# Nanobody substitutions against UPF0235 protein CMA22_04155

The target is the archaeal UPF0235 protein CMA22_04155.

Target sequence: MDVSSCIQKTLDGHLLIDIEVQPESKSSGITGFNDWRNRLSISVSAQAKDGKANQAVMHVLSKIFELNKSEIEIVSGHTSRMKKVKIIGAEPKEIIDYILHEVGA

Starting nanobody, numbered sequentially along the chain: QVQLQESGGGLVQAGGSLRLSCAASERTLRLYSIGWYRQAPGKEREFVATITFFGRIKYADSVKGRFTISRDNAKNTVYLQMNSLKPEDTAVYYCAAFRWRGGETITYWGQGTQVTVSS

Backbone model:
Amino acid sequence: MDVSSCIQKTLDGHLLIDIEVQPESKSSGITGFNDWRNRLSISVSAQAKDGKANQAVMHVLSKIFELNKSEIEIVSGHTSRMKKVKIIGAEPKEIIDYILHEVGA
Amino acid sequence: QVQLQESGGGLVQAGGSLRLSCAASERTLRLYSIGWYRQAPGKEREFVATITFFGRIKYADSVKGRFTISRDNAKNTVYLQMNSLKPEDTAVYYCAAFRWRGGETITYWGQGTQVTVSS
Repeated sequence: MDVSSCIQKTLDGHLLIDIEVQPESKSSGITGFNDWRNRLSISVSAQAKDGKANQAVMHVLSKIFELNKSEIEIVSGHTSRMKKVKIIGAEPKEIIDYILHEVGA
Repeated sequence: QVQLQESGGGLVQAGGSLRLSCAASERTLRLYSIGWYRQAPGKEREFVATITFFGRIKYADSVKGRFTISRDNAKNTVYLQMNSLKPEDTAVYYCAAFRWRGGETITYWGQGTQVTVSS
């Protein structure tokens, strides 16, 4: 499992994370890592409809990483379960470590 | 469950320094954001400083430039270095560990350590 494969740091100091969203879930948060797609699995209880899943994903990530709305943005995949999320000014090392502890044994 | 132990409190003259420690038993703090809060007699508990699990730091305006929060994940400990202490800093200082999981914020509090700054 190579969690770093879903994370990219841009030259201007932002972090990009590739995620796969599981809507209408019983749980909310980071629920796994898809090794085949190299995506962080995010589960939300919201429906995959009318931007509800996007709103829930933004909420979940903002709570986990303690971010303001201005520090996080979905930059692609607005109508897909496979999304790319931008985080302003984040360092990949600590986020990779957090993800490893969440999804690793 | 996380059990937190504060230490390093005591009596100090105004202008002096103290270093508070917050350590956890059995469970790593690296997944938790850690905050320091304080409560003076007759007042509500107030925010002092936080450090997130990825290192983002915030301070209350009243302590900026005087207090420094840091974490040492290898020692599973968070520190609050308090310099240029004032009588107004007298309070019981609490550490708290928190993280969001399962749709809610889970918070654990320590028992507190007394800091007394004499004039």

Every structure and binding effect described here is inferred by computation rather than observed in an experiment.

## Charged contacts in CDR1 and CDR3

Q: In the starting design, our first reference, binder R30 forms a salt bridge with target D97. What does the substitution R30S do?

A: Computed binding stays about the same, and the reference is kept. S30 makes no lasting contact with the target, which suggests that the bridge contributes little.

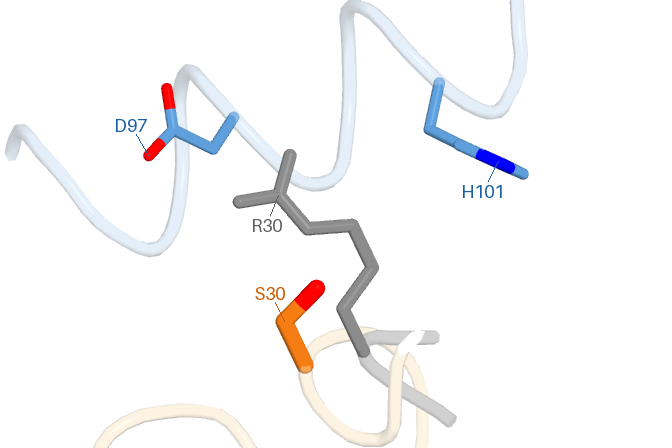
R30S beside target D97 and H101, with the old side chain in gray, the new one in orange and target residues in blue. Dashes in these pictures mark polar contacts in a single prediction; a bond that most other predictions lack is treated as absent in the text.

Q: Binder R99, in CDR3, forms a salt bridge with target E102. How does the R99V mutant fare?

A: Computed binding goes down. The mutant cannot be placed reliably on the target, but a likely cause is that short, neutral valine cannot pair with the glutamate.

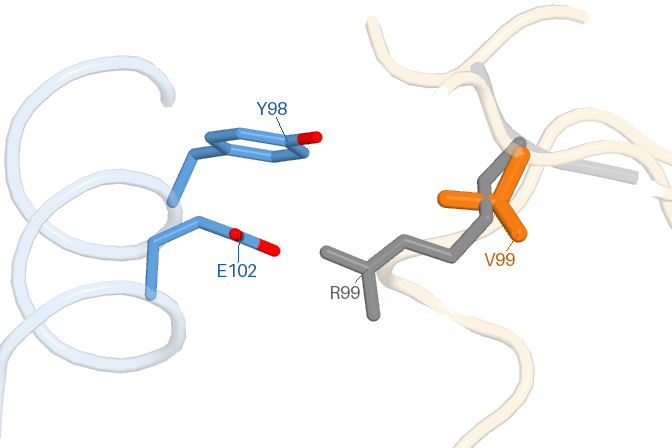
R99V with target Y98 and E102.

## The surface formed by CDR1 and CDR2

Q: Binder S33, in CDR1, hydrogen-bonds to E66 in a target loop. What happens with S33T?

A: Computed binding goes up, and this mutant becomes the reference. T33 keeps the hydrogen bond and also rests against E66, while binder R99 gains a hydrogen bond to target Y98. Threonine's extra methyl group probably adds contact surface without sacrificing the hydroxyl.

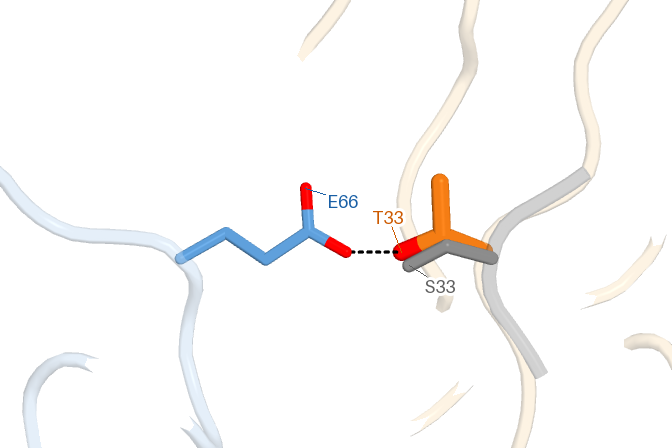
S33T next to target E66.

Q: In CDR2, binder F53 lies against the target's helical residues F65 and Y98. What is the effect of F53I?

A: With isoleucine, computed binding goes down. I53 touches the same partners, and binder F54 picks up target L67 and A90, but the hydrogen bonds from binder T33 and R99 disappear, as does binder R30's contact with target H101. A flat ring may seat the loops better on this aromatic patch than a branched side chain does.

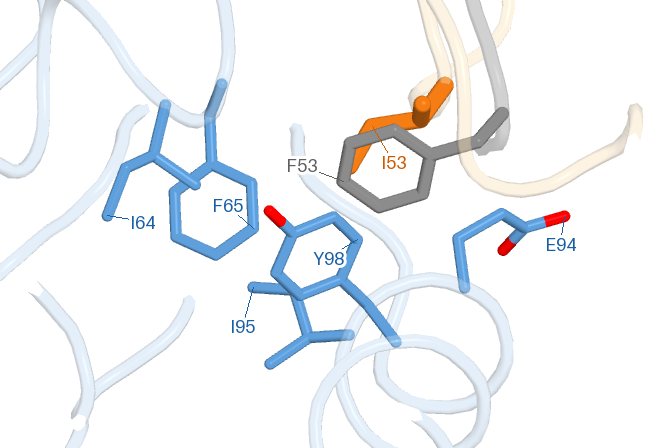
F53I among target I64, F65, E94, I95 and Y98.

Q: The neighbouring binder residue, F54, touches target F65, E94 and I95. How does F54L compare?

A: Computed binding is essentially unchanged, so the reference keeps F54. L54 contacts target F65, L67 and I95, and other binder residues both gain and lose contacts. Leucine seems to supply enough nonpolar bulk without a ring.

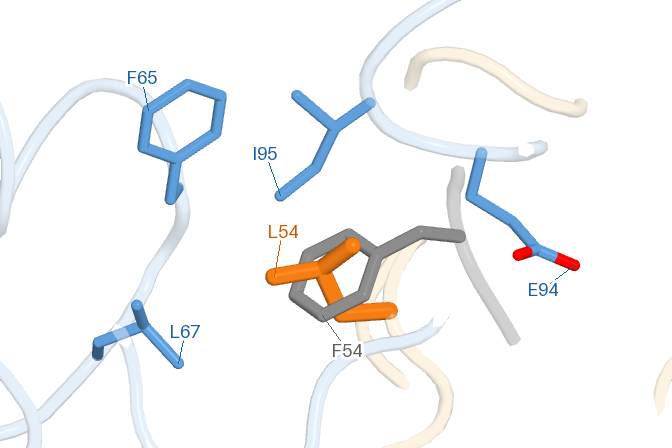
F54L with target F65, L67, E94 and I95.

Q: Binder R56, also in CDR2, makes a salt bridge with target E71 and a hydrogen bond to the backbone of target I88. What follows from R56E?

A: Computed binding goes down sharply, and no dependable bound structure emerges. Glutamate would face a like charge on E71 and cannot donate arginine's hydrogen bond, which together probably explain the loss.

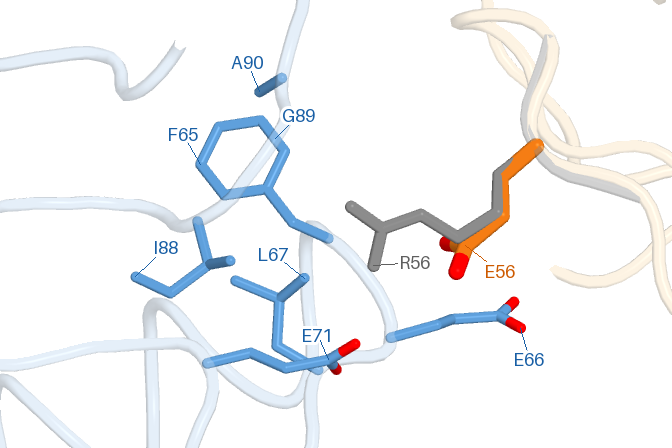
R56E laid onto the reference's pose, near target E66, L67, E71, I88 and G89.

Q: Back in CDR1, binder L31 sits against Y98 and H101 on a target helix. What does L31Y do?

A: Computed binding goes down. Y31 keeps both partners and adds packing and a hydrogen bond with target D97, but binder R30 loses target H101 and binder R99 loses its hydrogen bond to target Y98. The larger ring may make its contacts at its neighbours' expense.

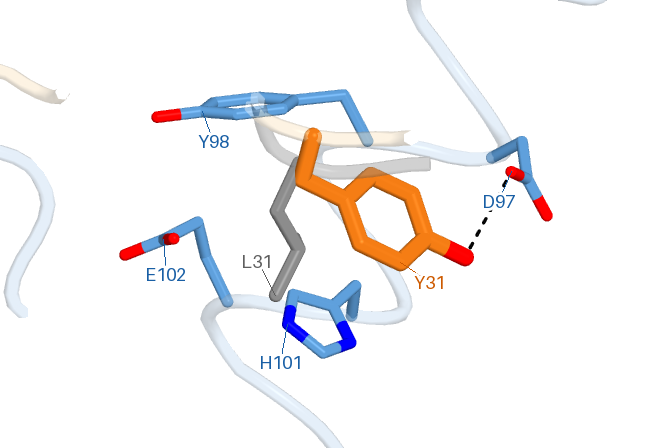
L31Y alongside target D97, Y98, H101 and E102.

Q: Binder T52, in CDR2, only grazes target E66. What comes of T52L?

A: In this mutant, computed binding goes down. L52 packs against E66, while the hydrogen bond from binder R99 to target Y98 is lost. Covering a carboxylate with a nonpolar side chain may be costly, though the contacts do not settle the cause.

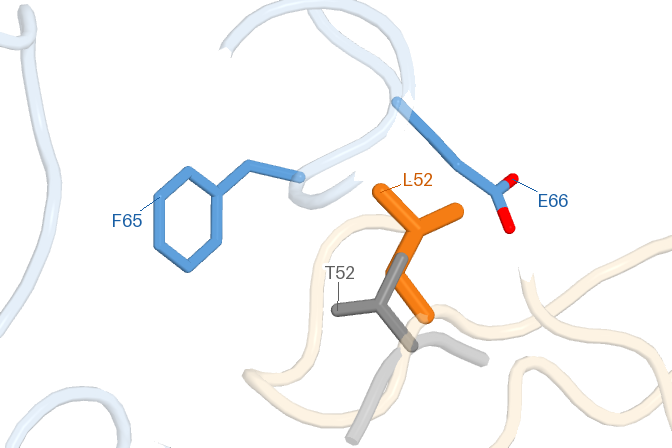
T52L near target F65 and E66.

Q: In the current reference, binder R30 pairs with target D97 and leans on target H101. How does R30N fare?

A: There is no appreciable change in computed binding, and R30 stays. N30 keeps the H101 contact without the salt bridge. As with serine, the result suggests that this position does not need a charge.

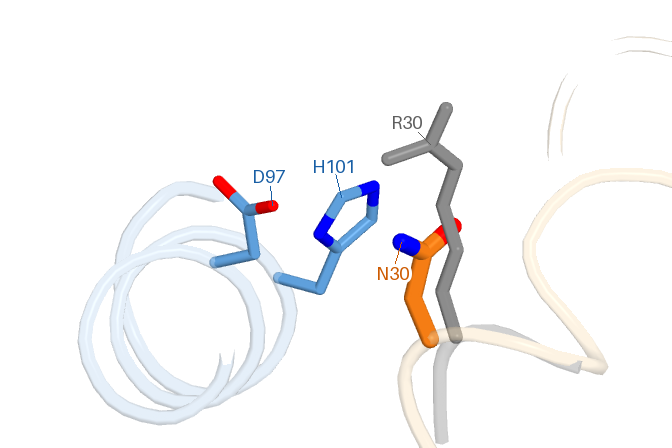
R30N with target D97 and H101.

## Aromatic side chains in CDR2 and CDR3

Q: F54Y adds a hydroxyl to the binder ring that touches target F65, E94 and I95. What is the result?

A: Computed binding goes down steeply, leaving no trustworthy model of the complex. Since phenylalanine and leucine both suit this site, the hydroxyl may crowd it or be buried without a hydrogen-bond partner.

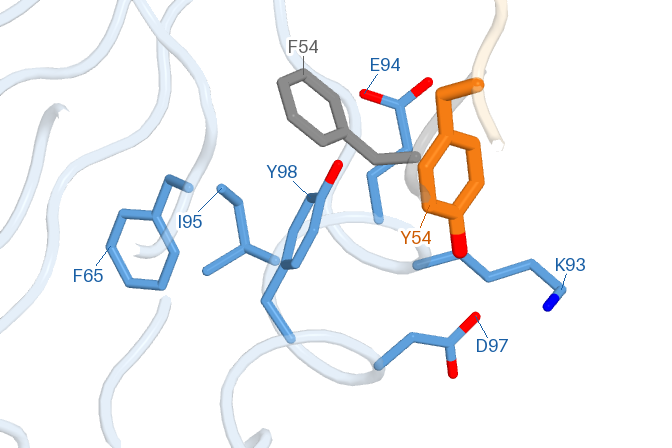
F54Y among target F65, K93, E94, I95, D97 and Y98.

Q: Binder W100, in CDR3, nestles against target S28, V60, K63 and I64. What does W100R do?

A: Computed binding goes down by a large margin, and the nanobody's position becomes uncertain. Arginine probably cannot replace the broad indole surface against V60 and I64, and it would bring a positive charge close to K63.

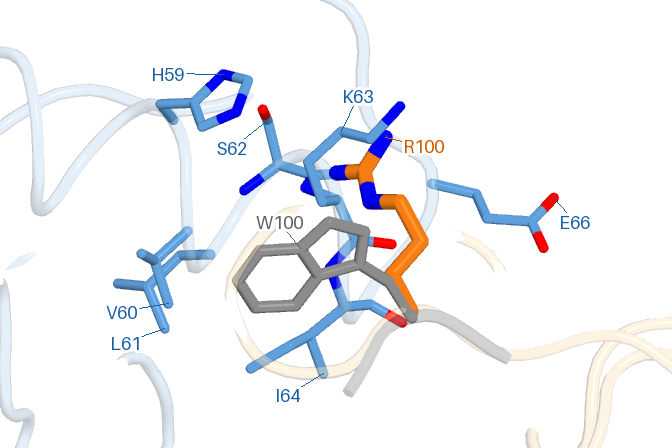
W100R laid onto the reference's pose, near target V60, K63, I64 and E66.

Q: F54T puts a small polar residue where binder F54 meets target F65, E94 and I95. How does this mutant fare?

A: Here computed binding goes far down, with no reliable placement to inspect. Threonine is probably too short and polar to cover the patch. Together, the substitutions at position 54 point to a sizeable, wholly nonpolar side chain.

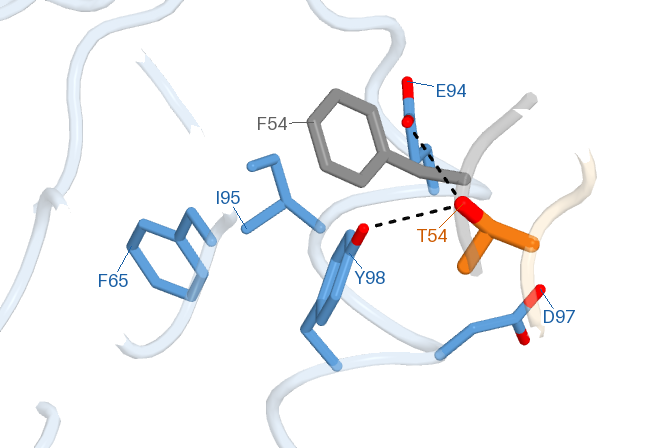
F54T with target F65, E94, I95, D97 and Y98.

Q: Binder F98, in CDR3, presses against target E66. What happens with F98T?

A: Computed binding goes up, and F98T joins S33T in the reference. T98 only brushes E66, while binder F54 gains contact with target L67. Removing a bulky nonpolar ring from beside the carboxylate may ease its burial or let the loops settle better.

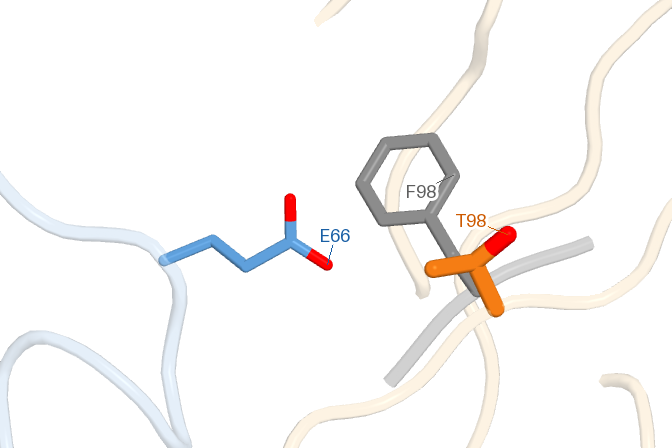
F98T beside target E66.

Q: With T98 in the binder, W100 still contacts target S28, V60, K63 and I64. What does W100R do in this setting?

A: Once again computed binding goes down sharply, and the bound arrangement is unresolved. The preference for tryptophan over arginine appears to hold with either residue at binder position 98.

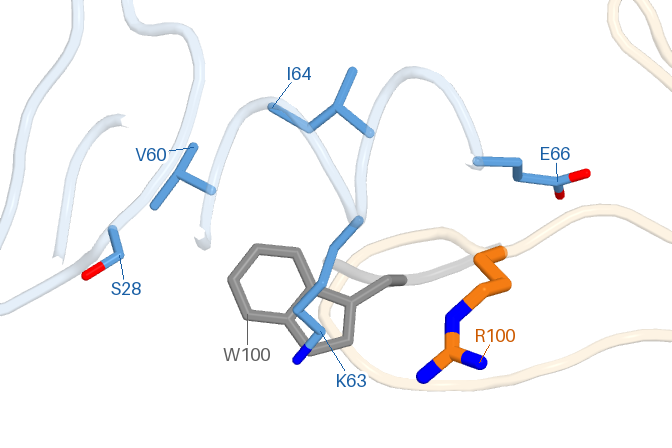
W100R with target S28, V60, K63, I64 and E66.

## CDR1 against the target helices

Q: Binder L31 now touches target Y98, H101 and E102. What is the effect of L31G?

A: Computed binding goes down a long way, and no convincing complex is predicted. Glycine removes the packing surface and may loosen the loop. Given the milder loss with tyrosine, a medium-sized nonpolar side chain seems the best fit.

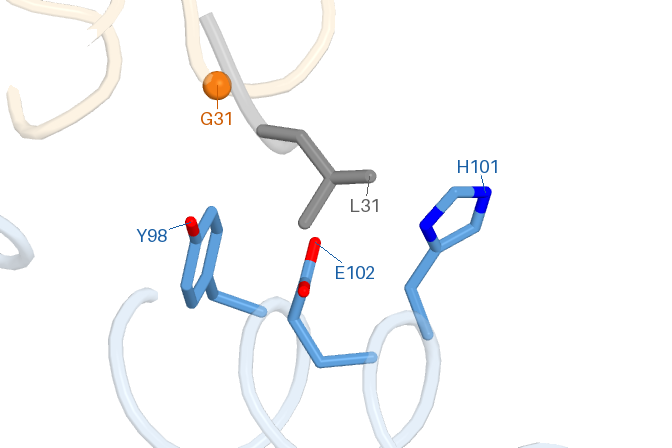
L31G near target Y98, H101 and E102.

Q: Binder T33 hydrogen-bonds to target E66 and rests against it. How does T33H compare?

A: With histidine, computed binding goes up, making this mutant the reference. H33 hydrogen-bonds to the backbone of target I64 and lies against target F65 and E66. Binder F53 gains target E94, and binder R56 gains target L67 and a backbone hydrogen bond with target I88.

Meanwhile, binder R27 and R30 lose their contacts with target H101, and R30 no longer sits near the like charge of target K93. Histidine probably helps by reaching the backbone while offering a ring for packing, though the wider shifts may contribute too.

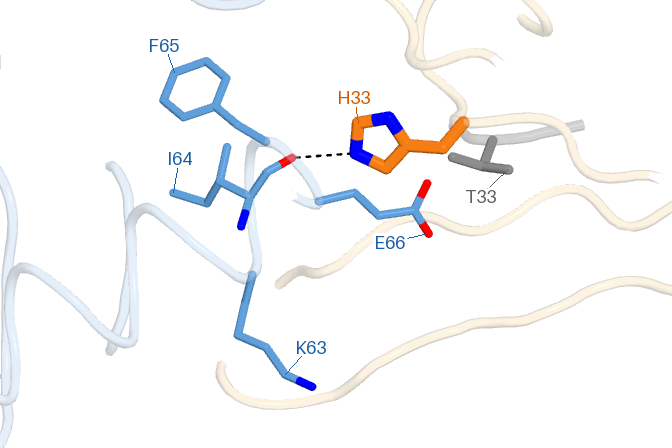
T33H with target K63, I64, F65 and E66.

## The interface as a whole

The best design overall carries S33H/F98T relative to the start, with position 33 reached by way of threonine. Its computed binding is far above that of the starting nanobody, and its interface is predicted with confidence.

Final sequence: QVQLQESGGGLVQAGGSLRLSCAASERTLRLYHIGWYRQAPGKEREFVATITFFGRIKYADSVKGRFTISRDNAKNTVYLQMNSLKPEDTAVYYCAATRWRGGETITYWGQGTQVTVSS

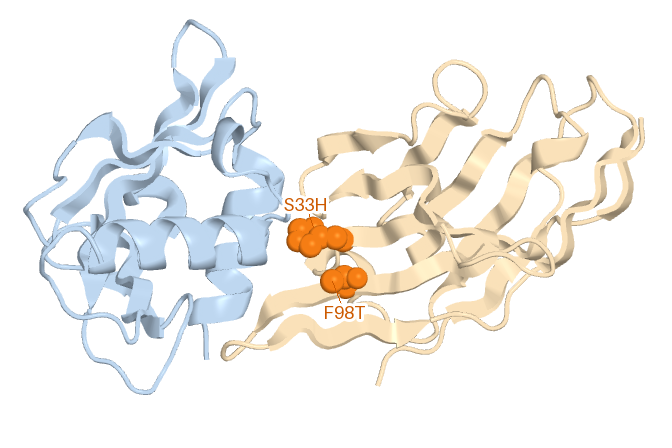
The final complex, with the target in pale blue, the binder in pale orange and the side chains that differ from the start as orange spheres.

The predictions favor a binder that covers the target's helices with well-fitted nonpolar side chains. Binder W100 lies against target V60, K63 and I64, binder F53 against target F65 and Y98, and binder L31 against target Y98 and H101. Binder position 54 takes phenylalanine or leucine against target F65 and I95.

Around this core, they favor positive charges facing the target's glutamates, with binder R56 at target E71 and binder R99 at target E102. Binder K58 and R101 also bridge to E71 and E102, respectively, but their contributions are untested. The bridge from binder R30 to target D97 appears dispensable.

Near target E66, polar residues do best among those tried: histidine at binder position 33 and threonine at binder positions 52 and 98. The predictions argue against bulky nonpolar groups at those threonine sites. Elsewhere on the binder, they disfavor glycine or tyrosine at 31, isoleucine at 53, tyrosine or threonine at 54, charge reversal at 56, valine at 99 and arginine at 100.